# A nanobody against a putative pre-16S rRNA nuclease

The target was a putative pre-16S rRNA nuclease from Candidatus Terrybacteria, possibly a single domain of the protein.

Target sequence: MRILGLDYGERRVGVAFADTGAARVALPLLTLSNDAALLLKLRTLIRDRGIVRVVVGLPLTLRGEEGAMAEAARQFGKRLHDNIALPVDFVDERLTTKVARDAHNRDAGAAAAILETWLARSTQSG

Starting nanobody: EVQLVESGGGLVQAGGFLRLSCELRGSSSSKDPTAWFRQAPGKEREFVAGMGNLPFSAEFVKGRFTISRDNAKSTVYLQMSSLKPEDTAIYFCARFDLALDVPGSEEVAYWGRGTQVTVSS

Here is the predicted structure of the unmutated complex.
């Protein structure tokens, strides 16, 4: 199963990839500008890699509330789903496996942590 | 270096049509997406249509514009029909090198200089 992980930000979107048929490891793939061509770029990537599911980080507050960024991520996930007709899951970013990874504009690394969190909740099958 | 050259703009009456061309010069993957954007005076640049594996258009186009690609000429076309005064803008071609074979990369965007489209009523 080929899965894309996204760290959705106002200016940049981090992208990670996993192929659970090869290994259950999320790899940082690239960082995209969040511009008007974002959906075109993601559609291109999805088809190139044969993606069947997308996982989007949900930046909740420490109290578990959805602020402006969480609402933006959900709206983006809905636009993405409506455009590509693939399953879109959300991962609470408070639950990601990364340890202090936000220090160096490593958006693709943050996306990998999001995708690893989703993979860790999947049933181990090999 | 990658260079994008737009052509085909001009003055046309409402209801008319134009074909814009975006010629790629330099080395880039044929799979990288190419898109048309437009910017009217005093407005932000907006996406019009793009070609990755398949064409993809903005909703406001409503089938009036068709995007196509000729790989032998390294050119992407925007066929514009049923033109309206609201379509008046500078039209920019852009290409997005996604560097899909280089893990952890950042995209590189290449932009043309633009071509003016003016639709009179």
């Amino acid at each position: 199963m080929r899965i894309l992980g996204l760290d959705y930000g106002e200016r940049r979107v981090g992208v990670a990839f996993a192929d659970t048929g090869a290994a259950r490891v999320a790899l940082p793939l690239l960082t995209l500008s969040n511009d008007a061509a974002l959906l075109l770029k993601l559609r291109t990537l999805i088809r190139d890699r044969g993606i069947v599911r997308v996982v989007v980080g949900l930046p909740l507050t420490l109290r578990g509330e959805e602020g402006a960024m969480a609402e933006a991520a959900r709206q983006f996930g809905k636009r993405l789903h409506d455009n590509i007709a693939l399953p879109v899951d959300f991962v609470d970013e408070r639950l990601t496996t990364k340890v202090a990874r936000d220090a160096h504009n490593r958006d693709a690394g943050a996306a990998a942590a999001i995708l690893e969190t989703w993979l860790a909740r999947s049933t181990q099958s090999g | 270096e990658v260079q994008l050259v737009e052509s085909g703009g001009g003055l046309v009456q409402a209801g008319g049509f134009l074909r814009l061309s975006c010629e790629l010069r330099g080395s880039s993957s044929s799979k990288d997406p190419t898109a048309w954007f437009r910017q009217a005076p005093g407005k932000e640049r907006e996406f019009v249509a793009g070609m990755g594996n398949l064409p993809f258009s903005a909703e406001f186009v409503k089938g009036r514009f068709t995007i196509s690609r000729d790989n032998a000429k390294s050119t992407v076309y925007l066929q514009m029909s049923s033109l309206k005064p609201e379509d008046t803008a500078i039209y920019f071609c852009a290409r997005f090198d996604l560097a899909l074979d280089v893990p952890g990369s950042e995209e590189v965007a290449y932009w043309g200089r633009g071509t003016q489209v003016t639709v009179s009523s």

The site ran from a strand (Pro28 to Ser33) through a short loop to a helix (Leu39 to Arg49), with Asn83, His104 and Asn105 nearby. The nanobody's CDR3 loop lay along the strand, while CDR1 and CDR2 faced the helix. Numbering is sequential along each chain, not an antibody scheme.

All structures and binding effects here were computed, and only experiments could confirm them. Each candidate carried mutations in the nanobody and was compared with the parent, the best design up to that point.

## CDR3 and the target strand

The first candidate changed Pro103 to Gly in CDR3, and the predicted effect was positive. Proline had only grazed target Pro28 and Leu29, and glycine made no steady contact, so contacts did not explain the gain. Glycine's flexibility may have let the loop settle more easily. This became the parent.

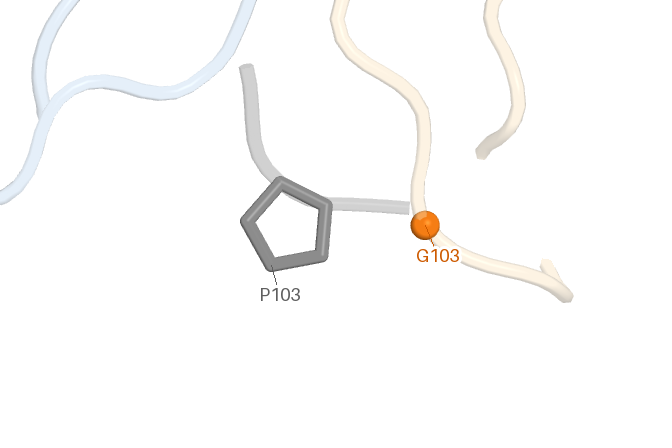
Pro103 to Gly, with no target residue close enough to draw; close-ups show old side chains in gray, new ones in orange and target residues in blue. Each close-up shows one of several predicted models, with close polar atoms joined by dashes; the description keeps to bonds found in a majority of the models.

Combining Phe56 to Met, Ser105 to Gly and Glu106 to Gly had a strongly negative predicted effect. In CDR2, Met56 kept phenylalanine's packing on target Leu39, Leu40 and Arg43 but lost Asn83. Position 105 lost its backbone hydrogen bond to target Thr31, and nanobody Lys31 its salt bridge to target Asp48. No single mutation could be blamed.

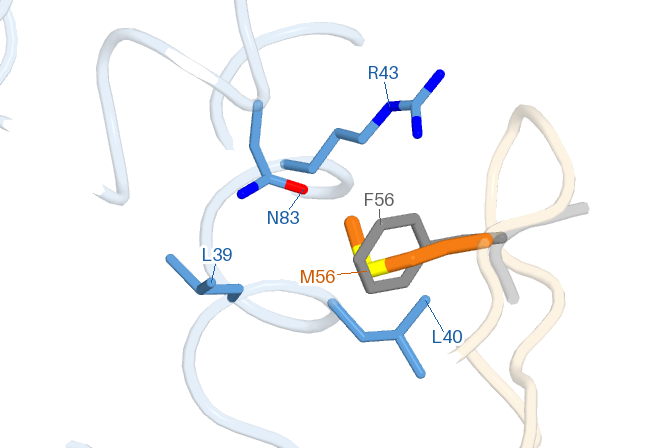
Phe56 to Met beside target Leu39, Leu40, Arg43 and Asn83.

For Glu106 to Ser alone, the predicted effect was also strongly negative, and no reliable binding arrangement emerged. Glu106 only brushed target Arg12, Leu30 and Thr31 in the parent, though it had formed a salt bridge with Arg12 in the starting design. Its charge may have mattered more than those light contacts suggested.

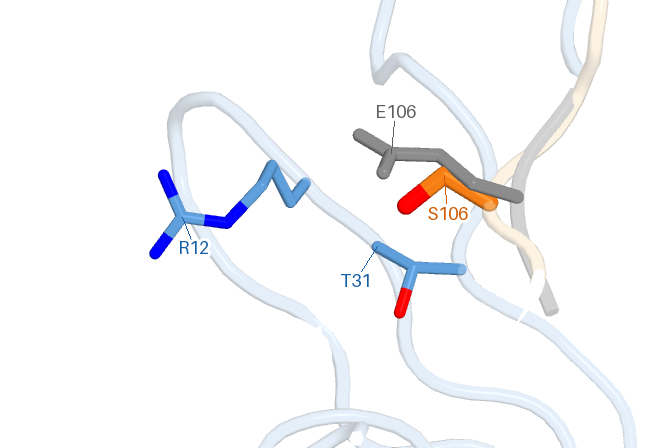
Glu106 to Ser near target Arg12 and Thr31.

## CDR1, CDR2 and the helix

Pro33 to Ile, together with Phe56 to Met and Ser105 to Gly, gave a positive predicted effect. In CDR1, Ile33 kept proline's packing on target Leu40 and Thr44 and added Lys41. Met56 again lost Asn83, but Gly105 now made backbone bonds to target Leu29 as well as Thr31. Nanobody Asn53 gained hydrogen bonds to target Asp48 and the Thr44 backbone. All three mutations were carried forward, with credit unresolved. Since two had appeared in the earlier setback, suspicion there shifted toward the loss of Glu106.

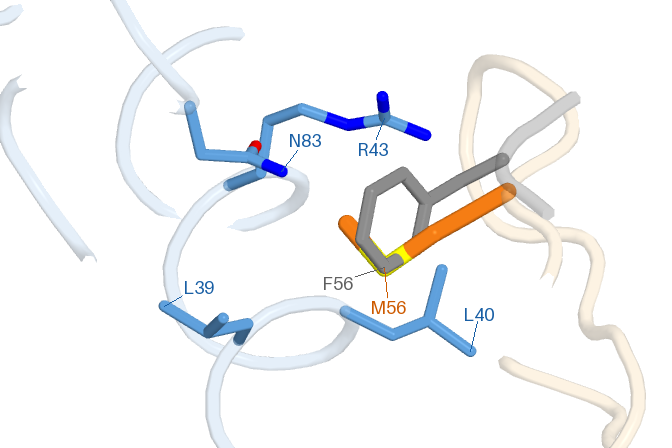
Phe56 to Met with target Leu39, Leu40, Arg43 and Asn83.

Changing Gly50 to Glu in CDR2 produced a large negative predicted effect. Where glycine had hardly touched target Leu40, glutamate packed against it and formed a salt bridge with Arg43. However, nanobody framework residue Phe47 lost target Ala36 and Ala37, and Asn53 lost its bond to target Thr44. Making room for the side chain probably cost more than the salt bridge returned.

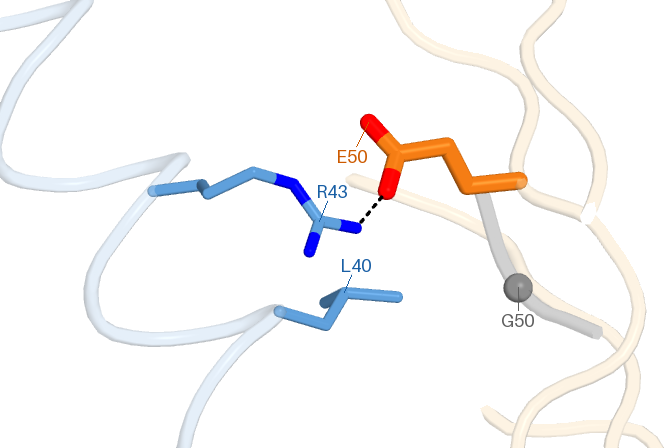
Gly50 to Glu beside target Leu40 and Arg43.

A candidate with Ala35 to Lys, Met56 to Arg and Leu98 to Gly was strongly negative in predicted effect and could not be placed reliably. In the parent, Ala35 sat near target Leu40, Met56 packed on Leu39, Leu40 and Arg43, and Leu98 on Leu30 and Lys41. Adding positive charges beside a basic helix and removing hydrophobic packing were both plausible causes.

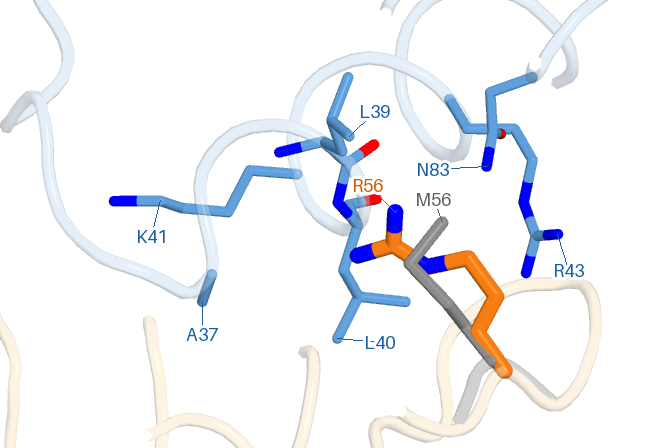
Met56 to Arg, overlaid on the parent's pose near target Leu39, Leu40, Arg43 and Asn83.

## Along the CDR loops

With Leu98 to Val, Gly103 to Lys and Gly105 to Asp, all in CDR3, the predicted effect was sharply negative. The shorter valine only skimmed target Leu30 and Lys41. Lys103 lacked the backbone bonds that Gly103 made in this parent to target Pro28 and Asn105, while Asp105 kept the bond to Thr31 but lost Leu29. Packing and backbone pairing thus weakened together.

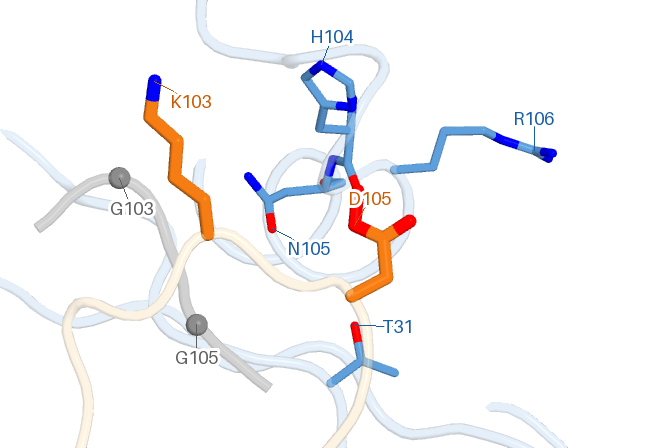
Gly105 to Asp and Gly103 to Lys near target Thr31, His104, Asn105 and Arg106.

Asp101 to Asn was neutral in predicted effect, and the parent stayed. Aspartate had grazed target Pro28 and Leu29; asparagine grazed Leu29 and Leu30. The charge at this CDR3 position apparently contributed little.

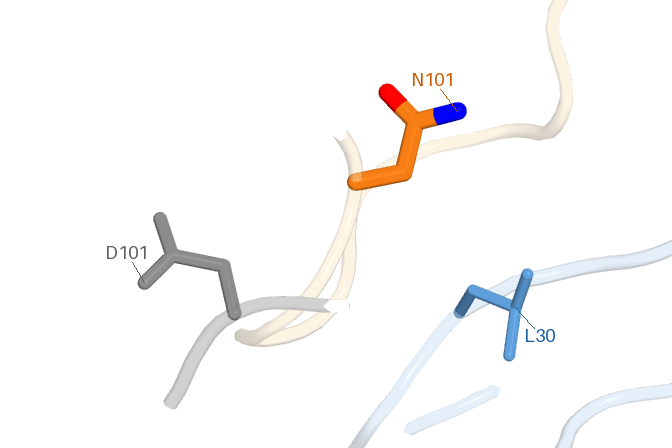
Asp101 to Asn near target Leu30.

Pairing Met51 to Glu with Pro55 to Ser in CDR2 had a negative predicted effect. Position 51 stayed in marginal contact with target Leu40. Ser55 lost proline's backbone bond to target Arg43, and nanobody Leu54 and Met56 lost their bond and packing there, respectively, although Leu54 gained packing. Proline's rigidity may have held this turn in shape, but it was not tested alone.

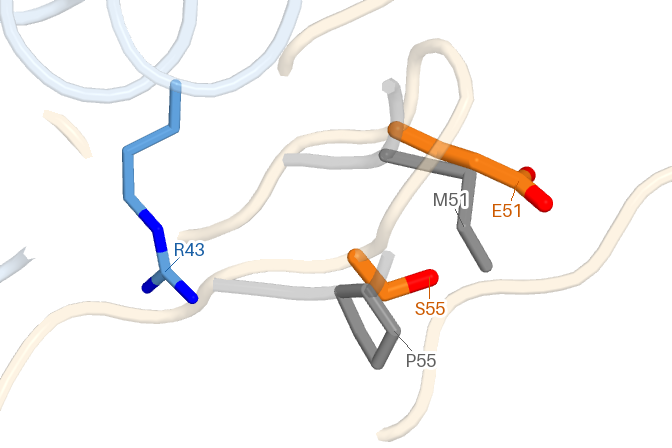
Met51 to Glu and Pro55 to Ser with target Arg43.

The predicted effect of Val102 to Ile, Gly103 to Leu and Glu107 to Ala was strongly negative, leaving no dependable model of the complex. Val102 had only brushed target Pro28, and Gly103 had bonded through its backbone. Glu107, however, had paired with the target Thr31 backbone, packed on Leu32, hydrogen-bonded to Ser33 and formed a salt bridge with Lys41. Losing its carboxylate was a likely contributor.

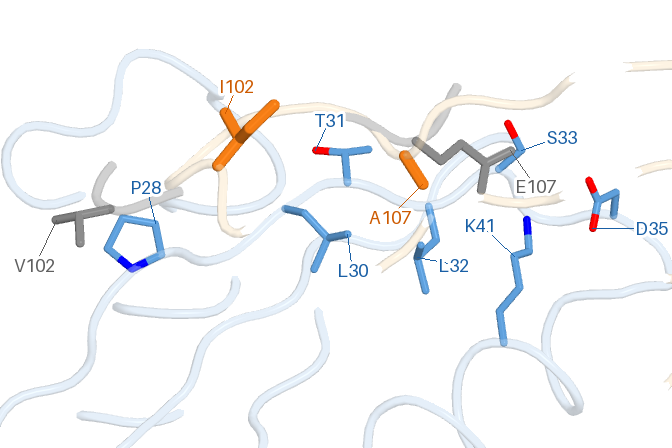
Glu107 to Ala and Val102 to Ile along target Pro28, Leu30 to Ser33, Asp35 and Lys41.

Gly52 to Pro with Gly105 to Asn also gave a large negative predicted effect. Position 52 still barely reached target Leu40 and Thr44, but neighbouring nanobody Asn53 lost its hold on Thr44. Asn105, like aspartate before it, kept the backbone bond to target Thr31 and lost Leu29. Either loop could have been responsible.

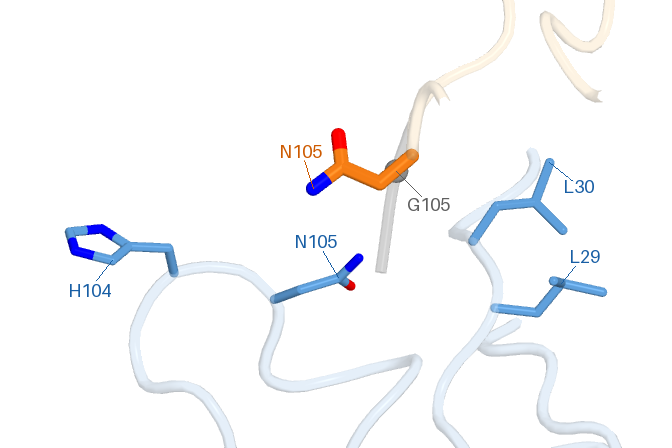
Gly105 to Asn near target Leu29, Leu30, His104 and Asn105.

## CDR2 and its neighbours

On its own, Met56 to Val had a strongly negative predicted effect. Methionine had packed on target Leu39, Leu40 and Arg43, whereas valine just touched the latter two. Nanobody Asn53 and Leu54 also lost hydrogen bonds to the helix. A short, branched side chain seemed unable to span this patch.

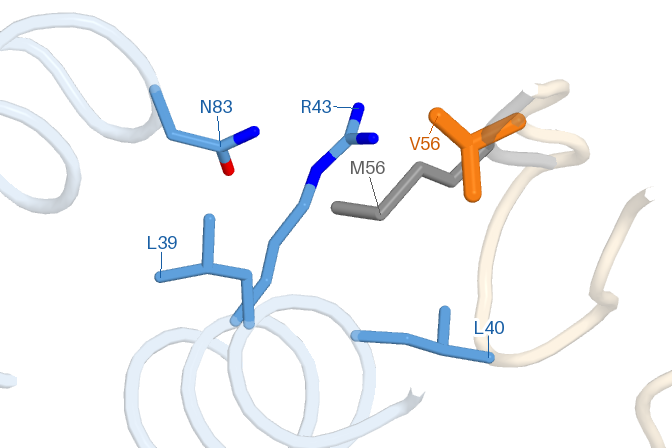
Met56 to Val facing target Leu39, Leu40, Arg43 and Asn83.

For Leu54 to Ile, Met56 to Phe and Gly103 to Leu, the predicted effect was heavily negative. Ile54 lost leucine's backbone bond to target Arg43 and its packing on Arg47. Phe56 regained target Asn83 but lost Leu39, and Leu103 lost glycine's backbone bonds. Because earlier parents had accommodated Phe56, the other two mutations were the likelier causes.

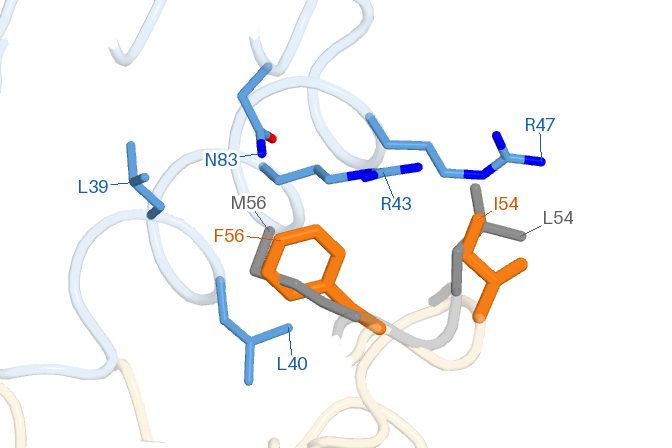
Met56 to Phe and Leu54 to Ile beside target Leu39, Leu40, Arg43, Arg47 and Asn83.

Gly50 to Arg plus Asp101 to Ser was strongly negative in predicted effect, with no credible pose. Both original residues had touched the target only lightly. Position 101 had tolerated losing its charge, while position 50 had rejected glutamate, so crowding by arginine near target Leu40 seemed the more probable explanation.

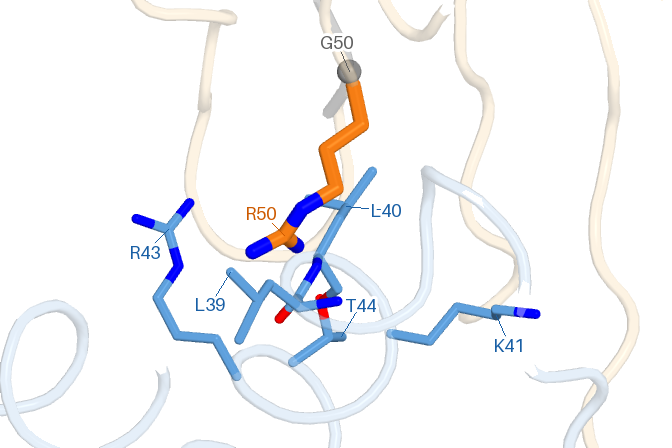
Gly50 to Arg, overlaid on the parent's pose beside target Leu39, Leu40, Lys41, Arg43 and Thr44.

## Where strand and helix meet

The single mutation Glu107 to Phe had a large negative predicted effect and left the nanobody without a reliable placement. An aromatic ring could supply neither glutamate's side-chain hydrogen bonds to target Ser33 nor its salt bridge to Lys41. These interactions apparently outweighed any repulsion from nearby target Asp35.

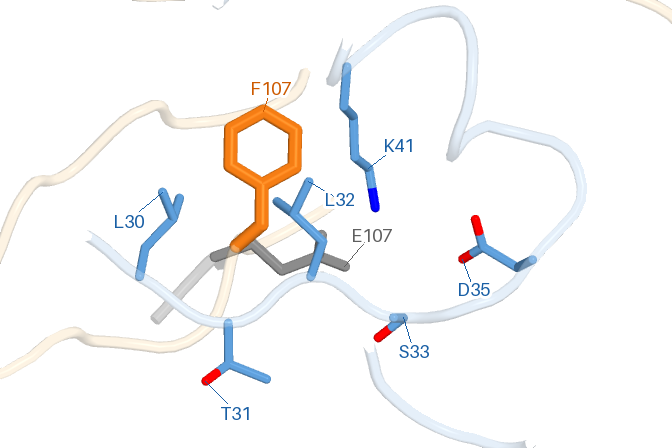
Glu107 to Phe among target Leu30 to Ser33, Asp35 and Lys41.

Back in CDR2, Met51 to Gly, Gly52 to Ala and Pro55 to Met together gave a strongly negative predicted effect. Positions 51 and 52 lost their faint contact with target Leu40, Met55 lost the backbone bond to Arg43, and nanobody Asn53 came away from target Thr44. The loop's shape had probably been disturbed.

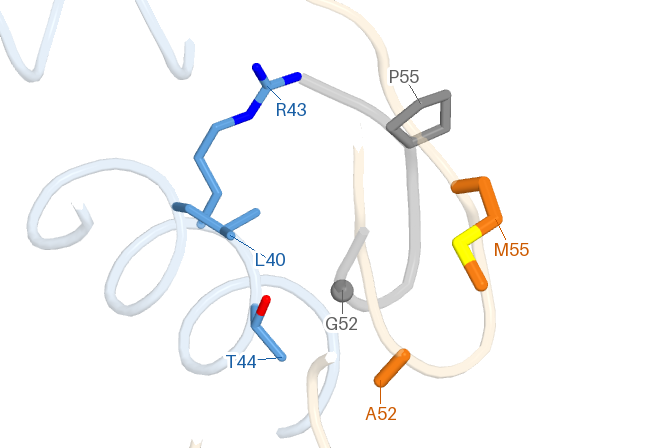
Gly52 to Ala and Pro55 to Met near target Leu40, Arg43 and Thr44.

With Ser57 to Tyr and Leu98 to Phe, the predicted effect was positive. Neither residue at CDR2 position 57 made steady target contact. Phe98 kept leucine's packing on target Leu30 and Lys41 and added Leu32 and Leu45, although nanobody Leu100 lost target Leu30. The larger ring plausibly filled the hydrophobic space between strand and helix, but an indirect contribution from Tyr57 could not be excluded. Both mutations were kept.

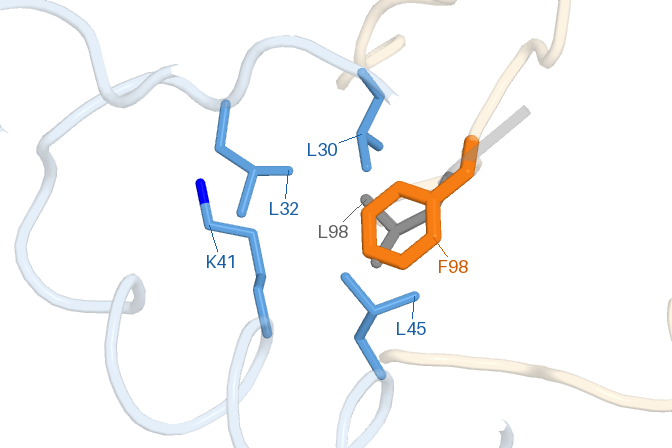
Leu98 to Phe among target Leu30, Leu32, Lys41 and Leu45.

## The whole interface

That candidate was the best overall, predicted to be far better than the start, with a confidently modelled interface. It carried Pro33 to Ile, Phe56 to Met, Ser57 to Tyr, Leu98 to Phe, Pro103 to Gly and Ser105 to Gly.

Final nanobody: EVQLVESGGGLVQAGGFLRLSCELRGSSSSKDITAWFRQAPGKEREFVAGMGNLPMYAEFVKGRFTISRDNAKSTVYLQMSSLKPEDTAIYFCARFDFALDVGGGEEVAYWGRGTQVTVSS

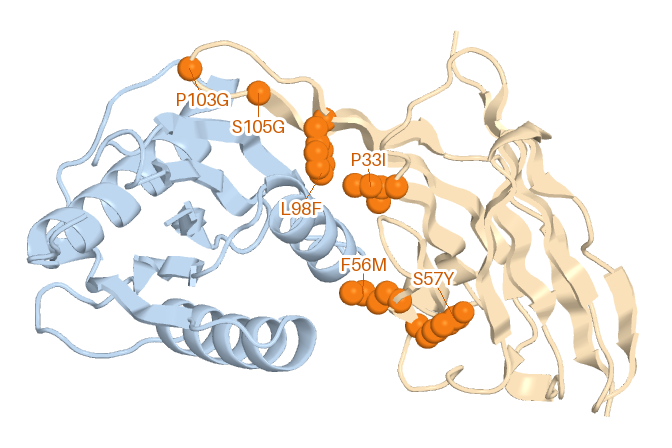
The final complex, with the target pale blue, the nanobody pale orange and side chains that differ from the start as orange spheres.

Along the target strand, the predictions favored backbone pairing with Leu29 and Thr31, and glycines at nanobody positions 103 and 105. They favored glutamate at 107, for target Ser33 and Lys41, and at 106, which ended up hydrogen-bonded to target His104.

Toward the helix, they favored hydrophobic side chains with reach: Ile33 against target Leu40, Lys41 and Thr44, Met56 across Leu39, Leu40 and Arg43, and Phe98 between Leu30, Leu32 and Leu45. Nanobody Asn53, Leu54 and Pro55 supplied hydrogen bonds to target Asp48 and Arg43, while the framework phenylalanines covered target Ala36 and Ala37.

The predictions argued against replacing either glutamate, shortening residue 56 or putting a long, charged side chain at 50. With less certainty, since those mutations came in groups, they also disfavored shrinking residue 98, enlarging 103 or 105, and reshaping the CDR2 turn.